Tuning a nanobody against a DUF11 domain

The nanobody covers a surface of a DUF11 domain-containing protein from Streptomycetaceae that is made mostly of strands and is rich in aromatic side chains, with polar and charged groups among them.

Target sequence: MLTSPASAEAAWDSYSIDRQTVRPGETFTITMTLTNTETTDIVFSYEYIEPNWPMNVTPGIVEAVGCGGDVTDCSVSGKTAVFHPRVPIAPGDSRSVTFTARALPPPVPGSGPMRLSWSPYMYYEYDYTPGGPLHSRIHQAWVPQLTVETDYS

Starting nanobody: QVQLVESGGGSVQAGGSLRLSCAASGSISNIFRLGWYRQAPGKQRELVAAIFDNGSTYYADFVKGRFTISRDNAKNTVYLQMNSLKPEDTAVYYCKAVITSAGNPSIHTDYWGQGTQVTVSS

In silico complex, binder last:
Amino acid sequence: MLTSPASAEAAWDSYSIDRQTVRPGETFTITMTLTNTETTDIVFSYEYIEPNWPMNVTPGIVEAVGCGGDVTDCSVSGKTAVFHPRVPIAPGDSRSVTFTARALPPPVPGSGPMRLSWSPYMYYEYDYTPGGPLHSRIHQAWVPQLTVETDYS
Amino acid sequence: QVQLVESGGGSVQAGGSLRLSCAASGSISNIFRLGWYRQAPGKQRELVAAIFDNGSTYYADFVKGRFTISRDNAKNTVYLQMNSLKPEDTAVYYCKAVITSAGNPSIHTDYWGQGTQVTVSS
């Protein structure tokens, strides 16, 4: 019944995907955006994405083919991407990163469609007290719109 | 309930090498991230290098190419191989572990070691 403050939570991270259905050989792109809602700079940032279980451990289905965006670096391996969004991130500033993947042929001839979903990790450190210990924040998001269905027809 | 113990610090001449170790013990659920930080007198503590549970690594720009982070999962130990040391590398080096709950990875605890002194003389 009540709208939750989840919309305030979504203000510091947001996600999009450019298609809902993919055929073998086609690609799709997920965009992840981190906004610094702390009162000090983010001085280290790390993001990680792979398909939710069981697709992360199932051979085939999808492969990671690229990564990019506002990063110091990023890399892909298997079905996974890792990002280091460019730092420092001043309060109120954002960094957007992109993950590109390709659908693979069905695992067995005659397979029905596969549904992929993601719950990306965001981790960062910020300088809560000058000269003191850095503070960490980690969040693994449930993002219903981050899904795609394979089309083997 | 997790303890981190650093070792391997000491004094060395510029151009030399040191290998730092950080051993984690206790009730360890999931080590999401292990990192090395340093703090020189009058300066803020800064990240040097980190290694994540998926094996990915990070290096600060000021040490890239000179330092290598690695881990031995069987011993719950992380290493920092420091080569081509410079006087500006002089600092106390701290190990940090970020340990997550097995049931909810958004729940985490940070653990810090006591620090180990590295002194690089010119």

Residues are numbered sequentially along each chain, without an antibody numbering scheme. All structures and outcomes here are computed predictions, with nothing measured. Each variant is built on the running best and compared with it, beginning with the starting nanobody.

Variant 1. F52L, in CDR2, makes predicted affinity fall sharply. The binder's Phe52 rests against the target's Phe44 and Tyr46, whereas the leucine version yields no reliable pose. Leucine is hydrophobic too, so the missing feature is probably the broad, flat ring.

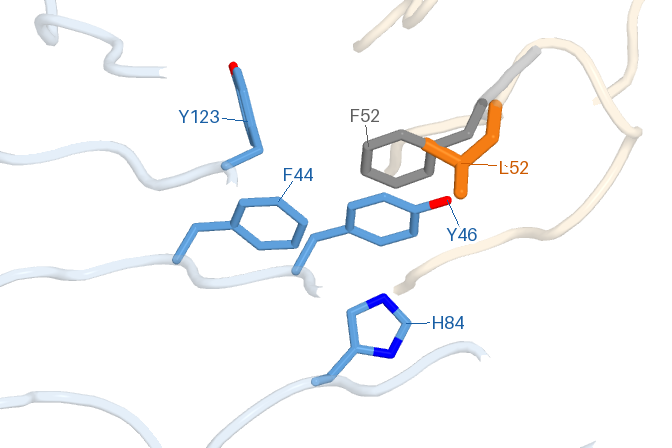
F52L overlaid on the earlier pose near the target's Phe44, Tyr46, His84 and Tyr123, with the old side chain gray, the new one orange and target residues blue. Dashes in these pictures mark polar contacts in a single prediction; a bond that most other predictions lack is treated as absent in the text.

Variant 2. With F32T, S106T and D110H together, predicted affinity drops steeply. In the running best, Phe32 of CDR1 nestles among the target's Tyr46, Tyr121, Tyr123 and Ile138. In CDR3, Ser106 hydrogen-bonds to the backbone of target Gln140, and Asp110 to target Ser136. The variant cannot be placed confidently, and no single edit can be blamed.

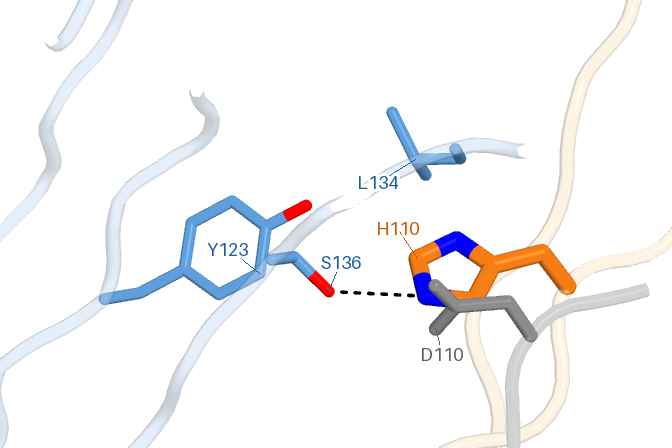
D110H beside the target's Tyr123, Leu134 and Ser136.

Variant 3. Combining F32V, K96H and P105H also brings a large fall in predicted affinity. The edits remove the Phe32 ring, the CDR3 lysine that pairs with target Glu125 and bonds to Ser136, and the proline lying against target Tyr121 and Gln140. Any of these losses could matter, and no dependable pose emerges.

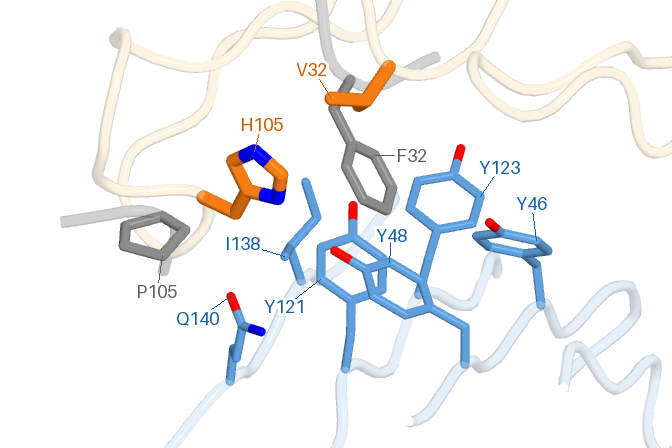
F32V and P105H among the target's Tyr46, Tyr48, Tyr121, Tyr123, Ile138 and Gln140.

Variant 4. S106E raises predicted affinity. Glutamate keeps serine's hydrogen bond to the target's Gln140 backbone and also reaches His139, both lying against it and bonding to it. That extra reach plausibly helps. Elsewhere, binder Lys96 gains a bond to target Tyr123, while Pro105 loses contact with Gln140. This becomes the running best.

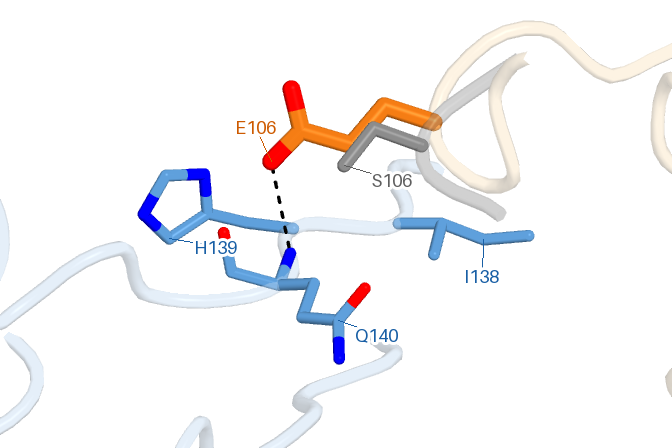
S106E with the target's Ile138, His139 and Gln140.

Variant 5. N54H, in CDR2, leaves predicted affinity about level. Asn54 hydrogen-bonds to the target's Tyr46 and leans on Tyr48. Histidine retains Tyr48 but touches and bonds to Tyr121 instead, while binder Ser56 picks up Tyr46. The exchange appears even, and Asn54 stays.

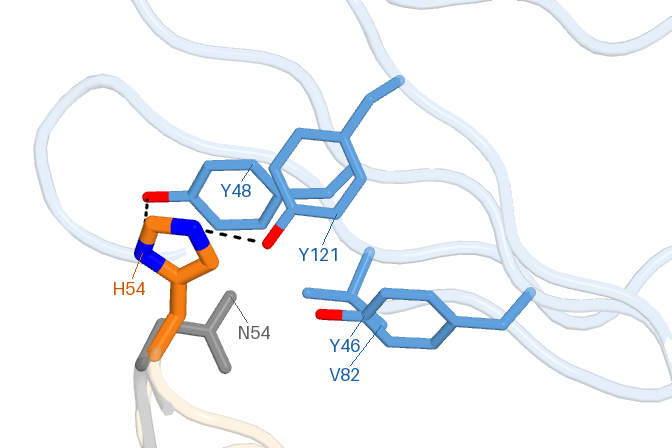
N54H near the target's Tyr46, Tyr48, Val82 and Tyr121.

Variant 6. Predicted affinity falls with E106Q. Glutamine makes the same contacts with target His139 and Gln140, so glutamate's advantage may lie in its charge. There are distant shifts as well: binder His108 loses a bond to target Ser136, and framework Gln44 gains one to the backbone of target Gly131.

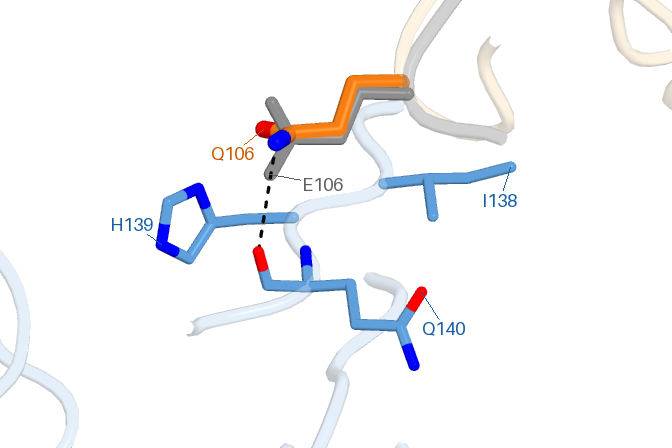
E106Q alongside the target's Ile138, His139 and Gln140.

Variant 7. N54S lowers predicted affinity. Serine still bonds to target Tyr46 and touches Tyr48, so the contacts do not explain the decline. The shorter side chain may simply fill the space less well.

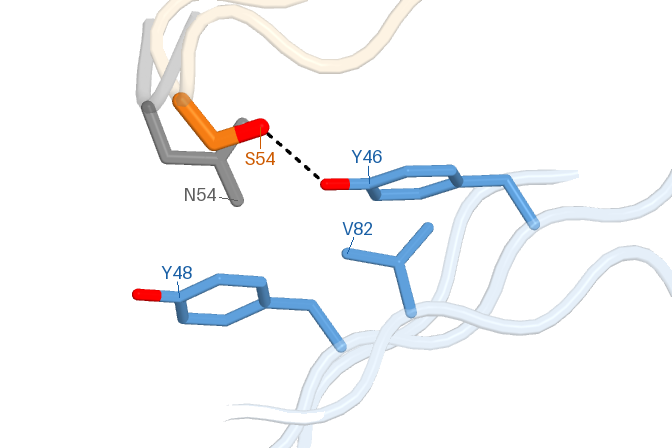
N54S next to the target's Tyr46, Tyr48 and Val82.

Variant 8. D110V sends predicted affinity far down. Valine cannot replace aspartate's hydrogen bond to target Ser136, and the model no longer settles on a trustworthy pose. This lone edit suggests that the polar group matters, either at the interface or in shaping CDR3.

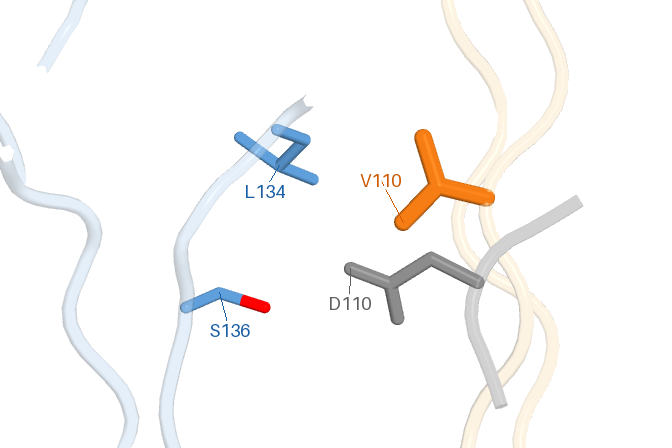
D110V by the target's Leu134 and Ser136.

Variant 9. With N54G, predicted affinity falls a long way. Glycine has no side chain to offer target Tyr46 or Tyr48, and it may also loosen CDR2. No convincing pose remains in which to check either idea.

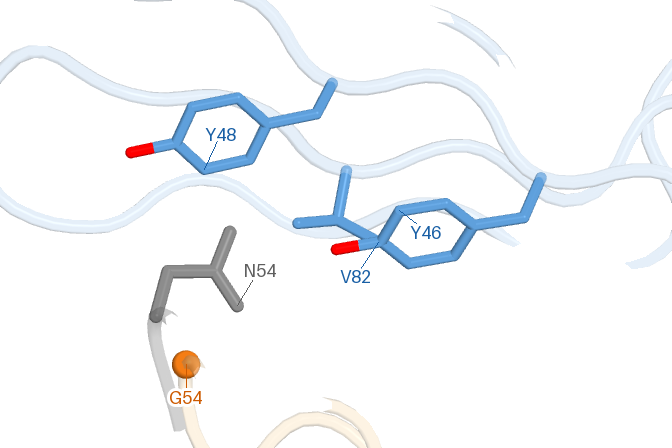
N54G with the target's Tyr46, Tyr48 and Val82.

Variant 10. P105M produces a large rise in predicted affinity. In the running best, this CDR3 proline touches only the target's Tyr121, but methionine spans Tyr121, Ile138 and Gln140. Its long, flexible, nonpolar side chain seems to mold itself to the patch. The edit joins S106E in the new running best.

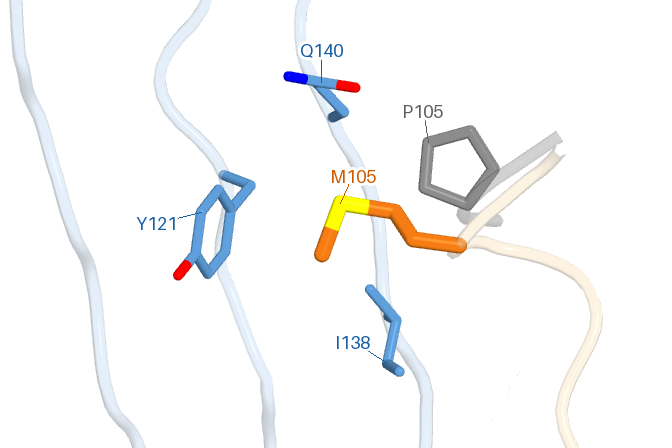
P105M against the target's Tyr121, Ile138 and Gln140.

Variant 11. D53N, N54D and E106T together lower predicted affinity greatly. Binder position 53 only grazes target Tyr121 before and after, and Asp54 keeps asparagine's contacts with Tyr46 and Tyr48. Thr106 gives up the bonds to target His139 and Gln140. That is the most visible loss, but the new charge at 54 could also be costly.

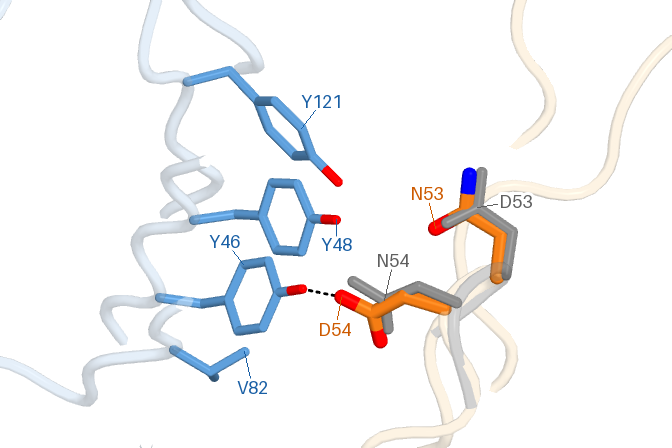
N54D and D53N near the target's Tyr46, Tyr48, Val82 and Tyr121.

Variant 12. M105Y causes predicted affinity to fall. Tyrosine holds on to target Tyr121 and Ile138 but misses Gln140. A rigid ring probably follows this surface less closely than methionine does.

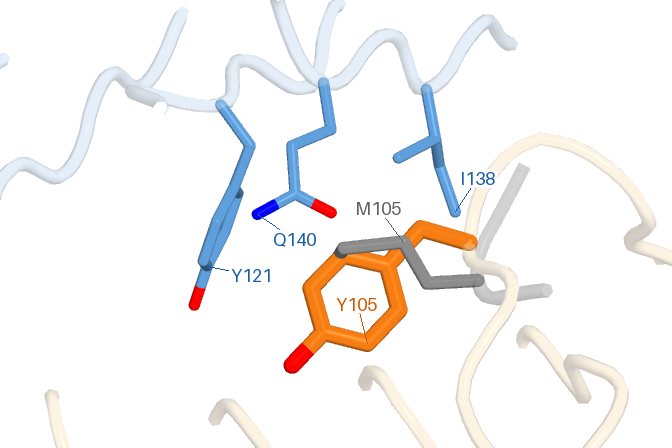
M105Y beside the target's Tyr121, Ile138 and Gln140.

Variant 13. Predicted affinity declines with F32W. Both rings contact the target's Tyr121, Tyr123 and Ile138, leaving no obvious cause. Tryptophan adds bulk without finding a new partner, so it may fit less comfortably.

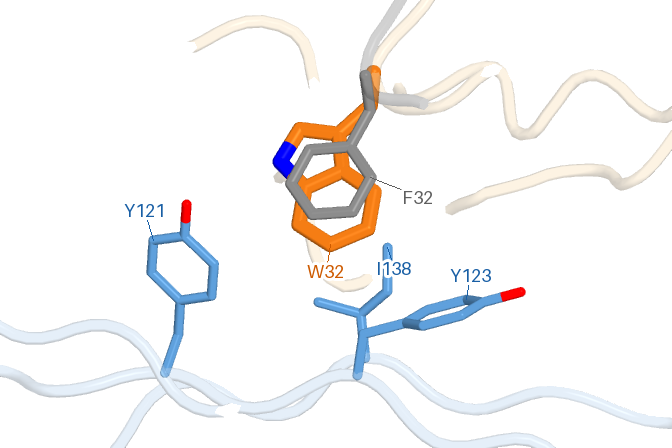
F32W among the target's Tyr121, Tyr123 and Ile138.

Variant 14. R33M, G103Y and E106S together lift predicted affinity. In CDR1, Arg33 touches target Phe44 and Tyr123, bonds to Tyr123 and forms a salt bridge with Glu125; methionine keeps only the packing against Tyr123. CDR3 position 103 has no lasting target contact as either residue, and Ser106 merely brushes Ile138, His139 and Gln140, without glutamate's bonds. Binder Phe32 regains target Tyr46, while Phe52 loses Tyr123.

Such contacts do not account for a gain. Methionine might avoid the cost of burying arginine's charge, but no edit can be credited alone. All three enter the running best.

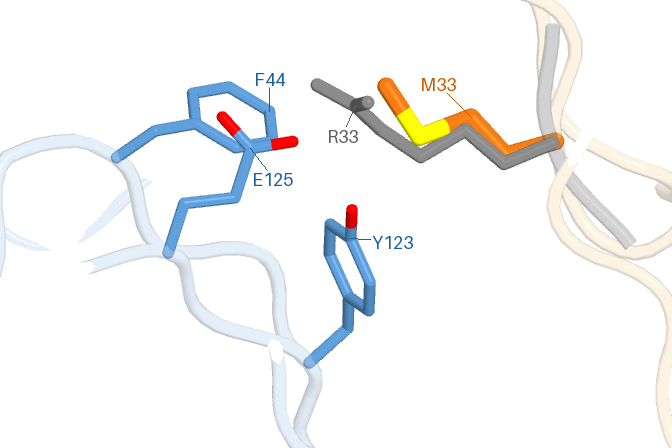
R33M with the target's Phe44, Tyr123 and Glu125.

Variant 15. N54L brings predicted affinity down. Leucine is close to asparagine in size and still meets target Tyr48, but it cannot hydrogen-bond to Tyr46. Taken with histidine, serine and glycine, this suggests that the position needs both polarity and sufficient bulk.

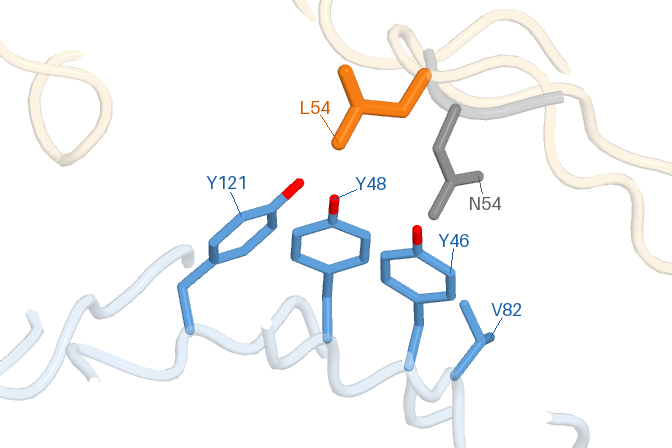
N54L near the target's Tyr46, Tyr48, Val82 and Tyr121.

Variant 16. D53N alone leaves predicted affinity essentially unchanged. In this background, both side chains hydrogen-bond to target Tyr121, so the charge seems dispensable. That points toward the other edits as the trouble in variant 11, although the background differed. Asp53 stays.

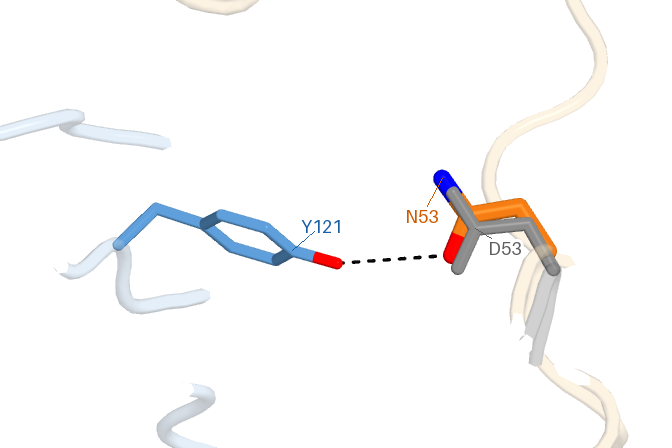
D53N beside the target's Tyr121.

The best design overall is variant 14, with a confidently modelled interface and predicted affinity far above the start. It carries R33M, G103Y and P105M, and position 106 has returned to serine.

Final nanobody: QVQLVESGGGSVQAGGSLRLSCAASGSISNIFMLGWYRQAPGKQRELVAAIFDNGSTYYADFVKGRFTISRDNAKNTVYLQMNSLKPEDTAVYYCKAVITSAYNMSIHTDYWGQGTQVTVSS

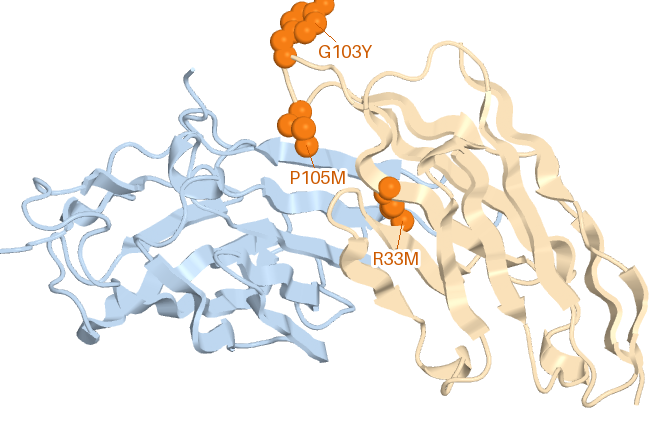
The whole final complex, with the target pale blue, the binder pale orange and side chains that differ from the start as orange spheres.

Against this target, the predictions favor close packing over its aromatic strands. Binder Phe52 covers target Phe44 and Tyr46, supported by Leu47 and Tyr58, while Phe32 sits among Tyr46, Tyr121, Tyr123 and Ile138. At binder position 105, flexible methionine suits the patch around target Tyr121 and Gln140 better than proline or tyrosine, and gives the largest predicted gain from one edit.

Polar partners complete the interface. The predictions favor asparagine or histidine at binder position 54, near the target's tyrosines, and Asp110 facing target Ser136. Binder Lys96 and Tyr37 engage target Glu125, though neither is tested alone. Glutamate at 106 does better than serine or glutamine in direct comparisons, yet the best design manages without it and without the Arg33 salt bridge. The substitutions to avoid are leucine at 52, tryptophan at 32, valine at 110, and a small or purely hydrophobic residue at 54.